# Reshaping a minibinder for an Aureobasidium protein

Our target was the Cryptic loci regulator 2 N-terminal domain-containing protein from Aureobasidium, possibly just one domain of it: MNAPPPPPPAAAANAFFDLSLLPGSNGTGRQPRANHGYVLIAGNQDPRAPHYLSKLSGKYSSRYGVAVQFTNLPQGYTLWWKAKPGRFTRNGTPVGAFYVYGHPRGPFRSVGTLIVHLHSIINNVAPCQCVKC

We started from this 64-residue minibinder: MSILEQFFEEMDNVADAKDFERVLRKYARIITDEDDKRIMMEMARDIAKDSPDFYRVFRKVFLQ

Predicted starting complex, target first:
């Protein structure tokens, strides 16, 4: 079993990692345009927030061979949801997508693109290999 | 899980333009329902905004 990359200690169970403590995240607090159907997924009262963080953590952990659970987004980043108009699941639930805003070059529209950015800032990969940098 | 929902899940895993093209070409062959094809293209167009490389892939797969 490989040790996780610095700074978190290696553990067999998930290590909790608060991304808001990372220096140099380049988050700007940029938000989507008002009245364009974006709903802020604010914190601990919306179950979509822990759901997204769990998915983000699982895919990051799988891609990079570590066991980590992120407890927050980096400073200056926020989670949003927007429904796709007129689309519903077979159970009648609206179809939509999550967006993570904060990067100066626009939102992340998928978990896969965001975890490359997170890996670069956690591990000091230069240049950052995410599609926005 | 429906084929369109599978597409959404694989698209959420896309990290770079190589992944983007692979997923788009895979599901362009599989998704036969015309409404589902339109939804796939709309989602792909949205994600293509992430970078110029993604947009070039989108054009290559859907507009040529």
């Amino acid at each position: 079993m490989n040790a996780p990359p610095p700074p978190p200690p290696a553990a067999a169970a998930n290590a909790f990692f608060d991304l808001s403590l990372l220096p140099g995240s380049n988050g700007t607090g940029r938000q989507p345009r008002a009245n364009h159907g974006y709903v802020l997924i604010a914190g601990n009262q919306d179950p979509r927030a822990p759901h997204y963080l769990s998915k983000l953590s699982g895919k990051y952990s799988s891609r990079y061979g570590v066991a980590v659970q992120f407890t927050n987004l980096p400073q200056g980043y926020t989670l949003w949801w927007k429904a796709k108009p007129g689309r519903f699941t077979r159970n009648g639930t609206p179809v939509g997508a999550f967006y993570v805003y904060g990067h100066p070059r626009g939102p992340f529209r998928s978990v896969g693109t965001l975890i490359v950015h997170l890996h670069s800032i956690i591990n000091n990969v230069a240049p950052c290999q995410c599609v926005k940098c | 899980m429906s084929i369109l929902e599978q597409f959404f899940e694989e698209m959420d895993n896309v990290a770079d333009a190589k992944d983007f093209e692979r997923v788009l070409r895979k599901y362009a062959r599989i998704i036969t329902d015309e409404d589902d094809k339109r939804i796939m293209m709309e989602m792909a167009r949205d994600i293509a905004k992430d970078s110029p490389d993604f947009y070039r892939v989108f054009r290559k797969v859907f507009l040529q």

The site was rich in positive charge. Binder helix 1 met target Lys55 and Lys59, helix 3 faced target Lys84, Arg87 and Arg109, and the following loop reached target Val131 and Lys132. Binder Asp12 and Val14 hydrogen-bonded to the target stretch from Ser110 to Thr113.

Every structure here, and every gain, loss or tie, was computed rather than measured. Each variant was compared with its parent, the best design up to that point, and all swaps were in the binder.

## 1. Asp16→Ile

Computationally, the binder carrying Asp16→Ile bound less favorably than its parent. This loop aspartate had grazed target Val131, whereas isoleucine found no lasting partner. Binder Asp50 gained a hydrogen bond to target Thr113, but binder Asp12 lost one to the backbone of target Val111, perhaps a poor trade.

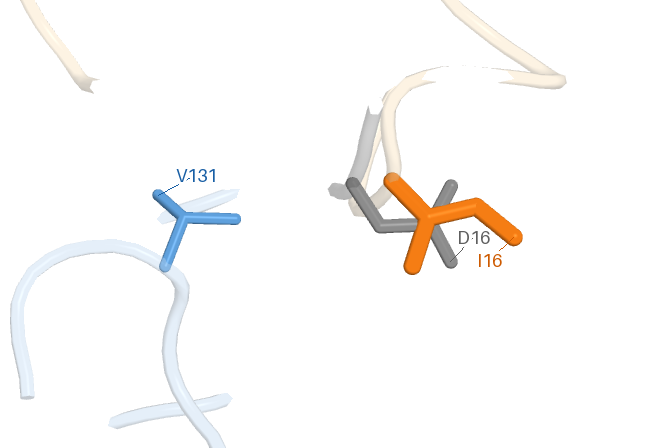
Asp16→Ile beside target Val131, with the old side chain gray, the new one orange and the target blue. Here and below, any dashes link polar atoms that lie close in one sampled model; the description keeps to bonds found in a majority of the models.

## 2. Phe8→Met/Glu42→Ala/Asp46→Gln/Asp50→Tyr

Introducing these four swaps sharply decreased predicted affinity. The variant could not be placed reliably on the target. The three lost acids had formed salt bridges with target Lys84, Arg87, Arg109 and Lys132, so missing charge was a plausible cause, though no swap was isolated.

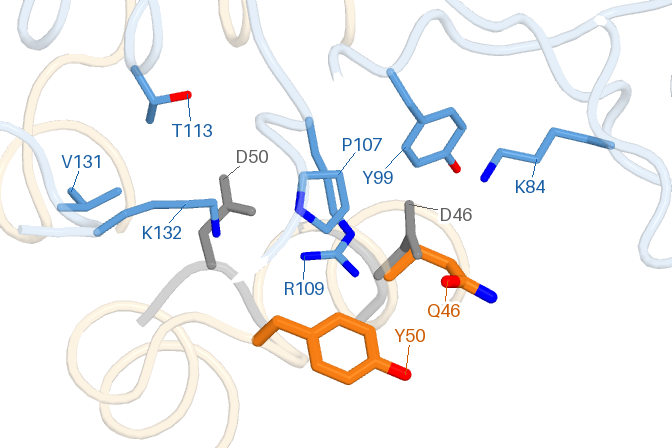
Asp50→Tyr and Asp46→Gln laid onto the parent's pose, near target Lys84, Tyr99, Arg109 and Lys132.

## 3. Asn13→Ser/Asp19→Gly/Ile39→Met/Lys49→Phe

Our calculations indicated that this combination strongly disfavored complex formation. In the parent, Asn13, Ile39 and Lys49 had rested against target Lys59, Arg87 and Arg109, respectively. Glycine may also have loosened binder helix 2, but without a trustworthy model of the complex, the cause stayed open.

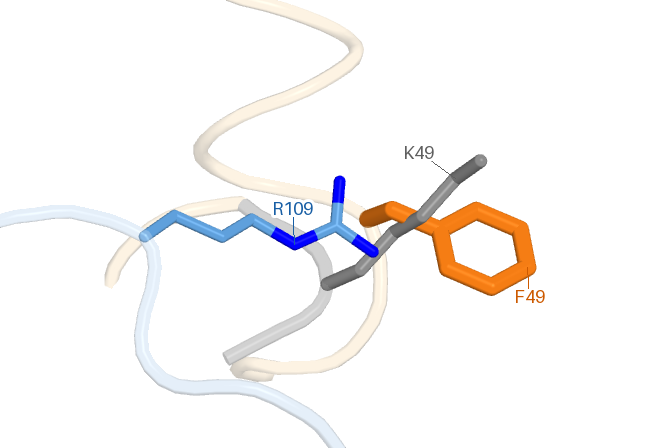
Lys49→Phe beside target Arg109.

## 4. Glu42→Asp/Met43→Trp

Relative to the parent, Glu42→Asp/Met43→Trp was predicted to bind far better. In helix 3, the shorter acid kept the salt bridge to target Arg87. Methionine had made no consistent contact, while tryptophan spread across target Lys84, Val95 and Ala97, and binder Ile47 now met target Arg109. The broad ring probably helped by covering unused surface, although the swaps were not separated. Both were carried forward.

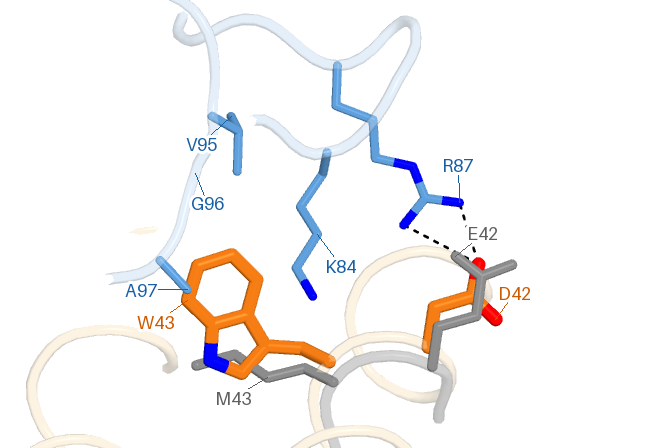
Met43→Trp and Glu42→Asp with target Lys84, Arg87, Val95, Gly96 and Ala97.

## 5. Ile39→Phe

For Ile39→Phe, we computed tighter binding. One helical turn from binder Trp43, isoleucine had leaned only on target Arg87; phenylalanine reached target Lys84 and Val95 too. Binder Asp35 and Asp36 also gained a backbone hydrogen bond and a salt bridge, respectively, with that arginine. Lysine and arginine have hydrocarbon stems beneath their charged tips, which likely suited the ring. This variant became the parent.

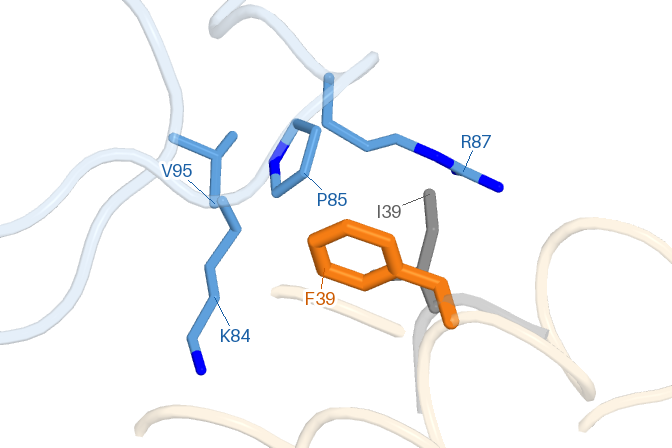
Ile39→Phe among target Lys84, Pro85, Arg87 and Val95.

## 6. Asn13→Pro/Lys49→Ile/Ser51→Ala/Phe54→Met

Modelled binding after these swaps was much weaker, and no dependable arrangement emerged. Proline could have distorted helix 1 while removing the hydrogen bond to target Lys59. The binder also gave up the ring that had lain against target Thr113 and Val131, so several causes were possible.

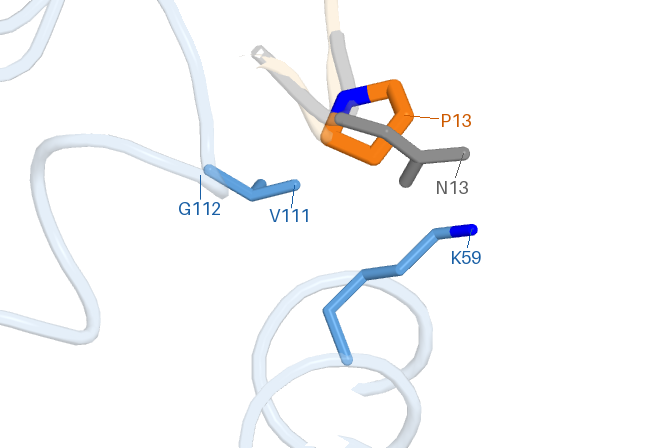
Asn13→Pro near target Lys59, Val111 and Gly112.

## 7. Leu4→Ile/Ile47→Phe

Computationally, the binder carrying Leu4→Ile/Ile47→Phe bound far less favorably than the parent. Locally, little changed: position 4 still brushed target Arg87, and position 47 still lay against target Arg109. However, binder Trp43 lost target Val95 and Ala97, and binder Asp46 lost its salt bridge to target Lys84, suggesting that helix 3 sat differently.

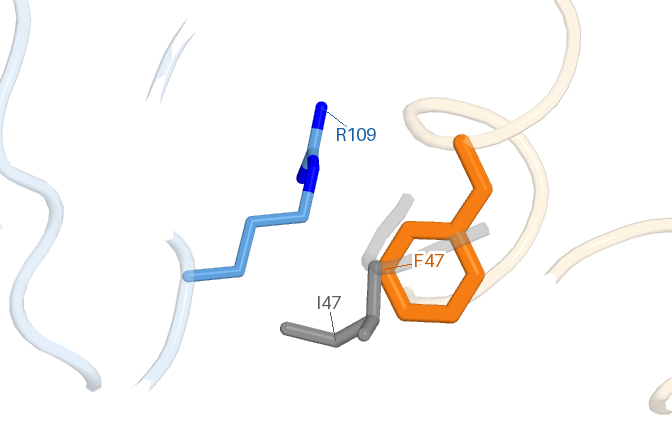
Ile47→Phe beside target Arg109, with the parent laid onto the variant's pose.

## 8. Ser2→Thr/Asn13→Asp/Ile47→Phe/Ser51→Glu

Introducing this set increased predicted affinity. Binder Asp13 replaced a hydrogen bond to target Lys59 with a salt bridge, and loop position 51 traded contact with target Val131 for a bridge to Lys132. Binder Phe47 reached target Ser110 as well as Arg109, while Thr2 only skimmed target Arg90.

There were costs, including the bridge from binder Asp46 to target Arg109 and the contact of binder Trp43 with target Val95. The new charge pairs plausibly outweighed them, but no single swap could take credit. All four were carried forward.

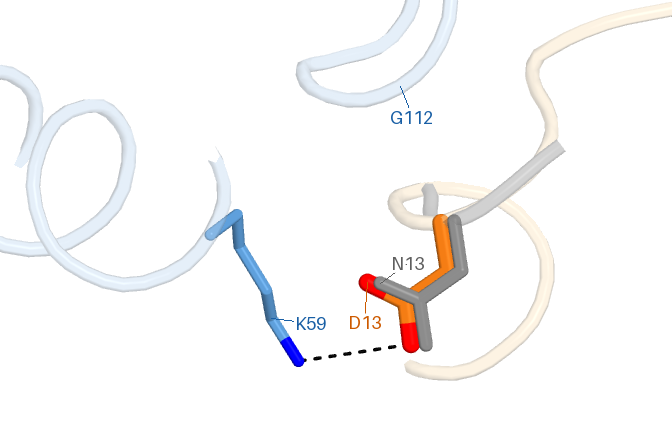
Asn13→Asp with target Lys59 and Gly112.

## 9. Asp12→Tyr/Phe47→Gln

Our calculations indicated that Asp12→Tyr/Phe47→Gln heavily disfavored the complex, leaving its geometry uncertain. Binder Asp12 had paired with target Lys55 and bonded to the backbone of target Val111 and Gly112. A bulky, neutral tyrosine probably fitted that spot poorly, though losing the ring against target Arg109 and Ser110 may also have mattered.

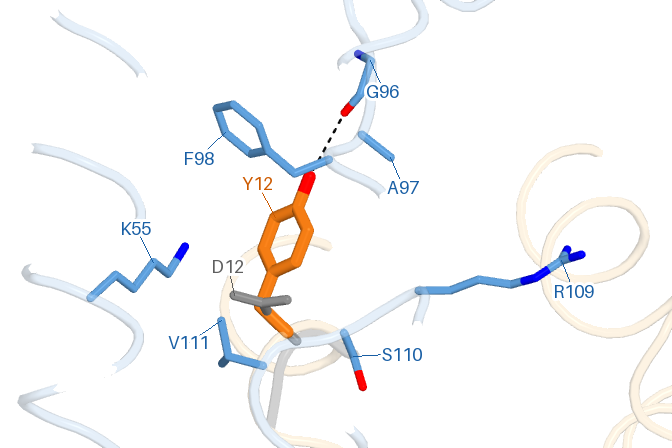
Asp12→Tyr near target Lys55, Arg109, Ser110 and Val111.

## 10. Met11→Tyr/Asp36→Asn/Glu51→Phe/Phe54→Glu

Relative to the parent, this variant was expected to bind far worse. It yielded no credible placement, so we could reason only from the old contacts. The swaps removed acids paired with target Arg87 and Lys132, and put a charge where a ring had covered target Thr113 and Val131. Any of these might have hurt.

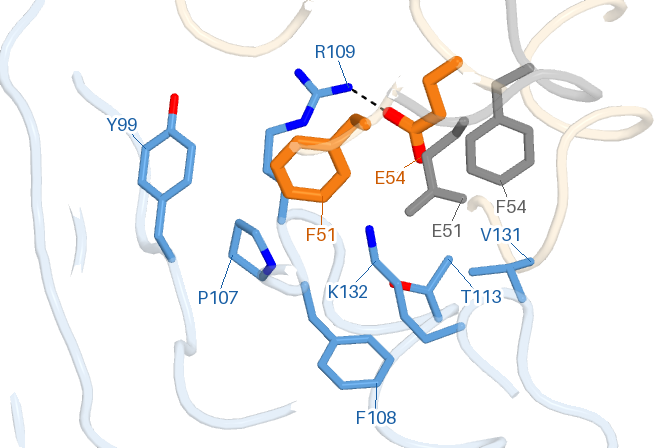
Glu51→Phe and Phe54→Glu near target Arg109, Thr113, Val131 and Lys132.

## 11. Asp13→Trp/Phe39→Trp

For Asp13→Trp/Phe39→Trp, we computed much weaker binding. Binder Trp13 still touched target Lys59 but could not form the salt bridge. Binder Trp39 kept target Lys84 and Arg87 but missed Val95, and binder Asp35 lost its backbone hydrogen bond to that arginine. Together, the larger side chains apparently sacrificed both charge pairing and fit.

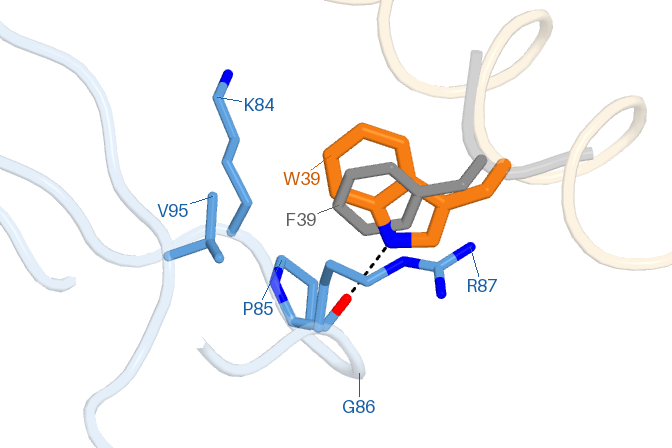
Phe39→Trp with target Lys84 through Arg87, and Val95.

## 12. Leu4→Ile

Predicted binding after Leu4→Ile alone was far weaker. Leucine had scarcely reached target Arg87, and isoleucine held no stable contact. Farther along helix 1, binder Phe8 lost target Val95 and binder Asp12 lost hydrogen bonds to target Val111, although binder Asp50 gained bridges to target Arg109 and Lys132. Isoleucine branches close to the backbone and may have unsettled the helix, which could also explain variant 7.

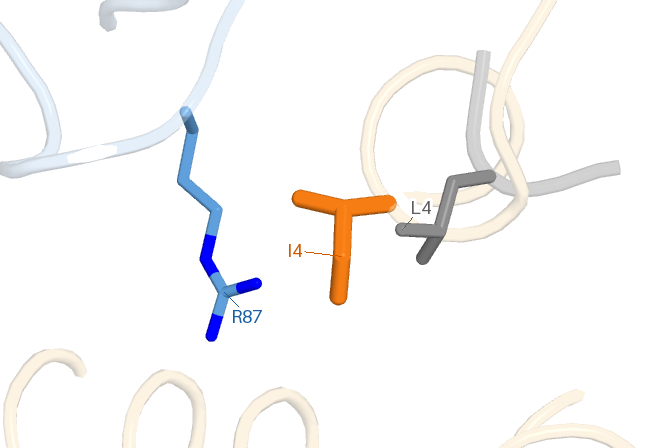
Leu4→Ile near target Arg87.

## 13. Thr2→Tyr

Computationally, the binder carrying Thr2→Tyr bound comparably to the parent. Both side chains made only glancing contact with target Arg90, suggesting that this position near the binder's tip contributed little. Threonine stayed.

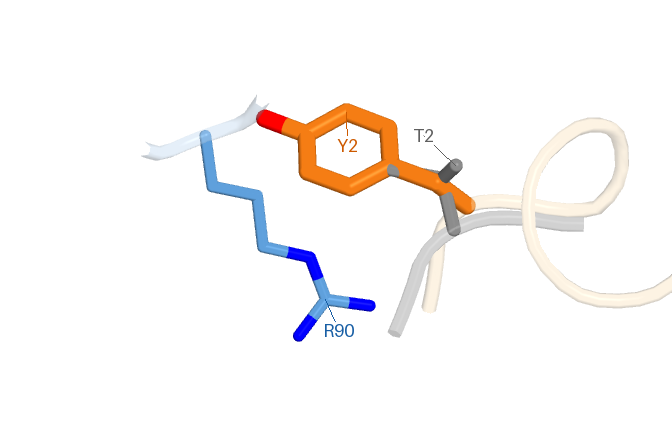
Thr2→Tyr beside target Arg90.

## 14. Asp46→Glu/Asp53→Ser

Introducing Asp46→Glu/Asp53→Ser left predicted affinity essentially unchanged. Binder Glu46 kept the backbone hydrogen bond to target Arg109 but lost the links to target Lys84 and Tyr99. In helix 4, position 53 went from no regular contact to brushing target Val131. The contacts did not explain why the losses cost so little. The parent was retained.

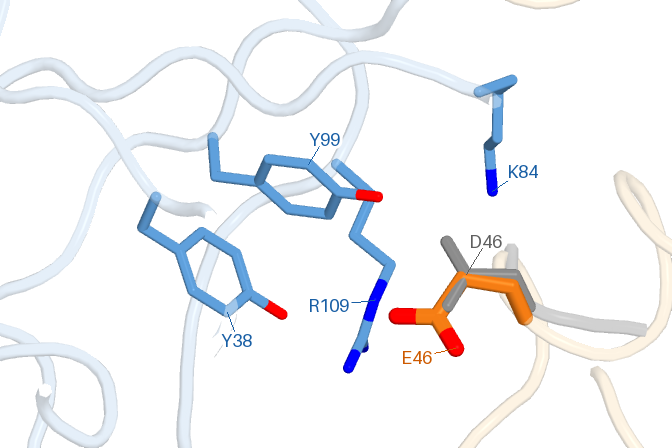
Asp46→Glu with target Tyr38, Lys84, Tyr99 and Arg109.

## 15. Asp12→Glu/Asp46→Glu

Our calculations indicated that Asp12→Glu/Asp46→Glu strongly disfavored binding. Binder Glu46 behaved as before. Binder Glu12 kept its hydrogen bonds to the target backbone but lost the bridge to target Lys55 and the close fit against Val111. Since Glu46 had been tolerated in variant 14, position 12 was the likelier culprit: the charge was the same, but the side chain was apparently too long.

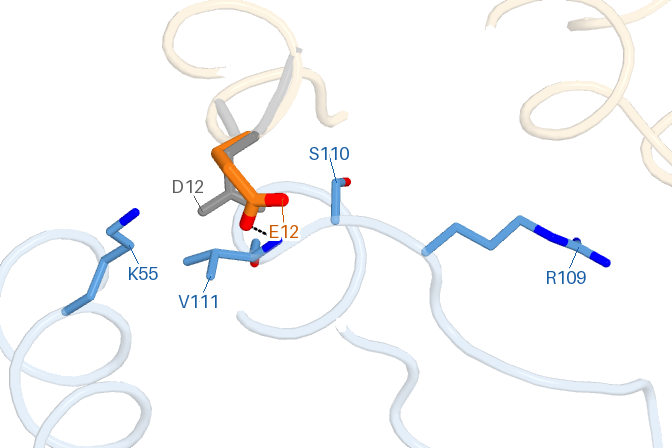
Asp12→Glu with target Lys55, Arg109, Ser110 and Val111.

## 16. Asp35→Tyr

Relative to the parent, Asp35→Tyr was predicted to bind worse. This helix 3 position exchanged its backbone hydrogen bond to target Arg87 for faint contacts with target Phe88 and Arg90. Binder Trp43 regained target Val95, but that seemed insufficient compensation, and the swap was dropped.

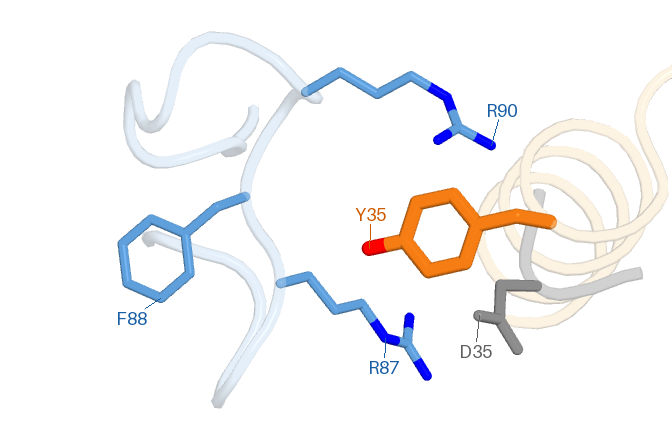
Asp35→Tyr near target Arg87, Phe88 and Arg90.

## What the predictions favored

The best design was variant 8, predicted to bind far better than the start: MTILEQFFEEMDDVADAKDFERVLRKYARIITDEDDKRFMMDWARDFAKDEPDFYRVFRKVFLQ

It carried Ser2→Thr/Asn13→Asp/Ile39→Phe/Glu42→Asp/Met43→Trp/Ile47→Phe/Ser51→Glu, and its interface was modelled with confidence.

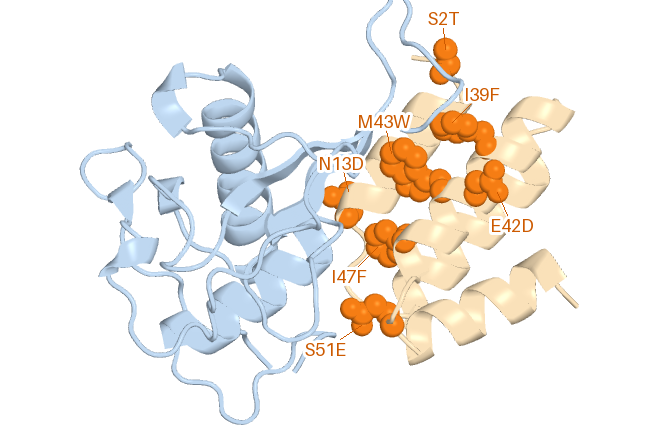
The final complex, with the target pale blue, the binder pale orange and side chains that differ from the start as orange spheres.

The predictions favored acids facing the target's positive charges: binder Glu9 and Asp12 at target Lys55, and binder Asp13, Asp36, Asp46 and Glu51 at target Lys59, Arg87, Lys84 and Lys132, respectively. Position 12 appeared to need the short aspartate, which joined binder Val14 in holding the target backbone, whereas position 46 seemed to accept either acid.

They also favored well-fitted aromatic rings. Binder Phe39, the only gain traced to a single swap, joined Trp43 over the target patch formed by Lys84, Arg87 and Val95 through Ala97. Binder Phe47 lay on target Arg109 and Ser110, and binder Phe54 on target Thr113 and Val131.

They weighed against stripping several interface acids, placing tryptophan at both 13 and 39, and the single swaps Asp16→Ile, Asp35→Tyr and Leu4→Ile. That last swap suggested that even a residue hardly touching the target could help hold the interface in place.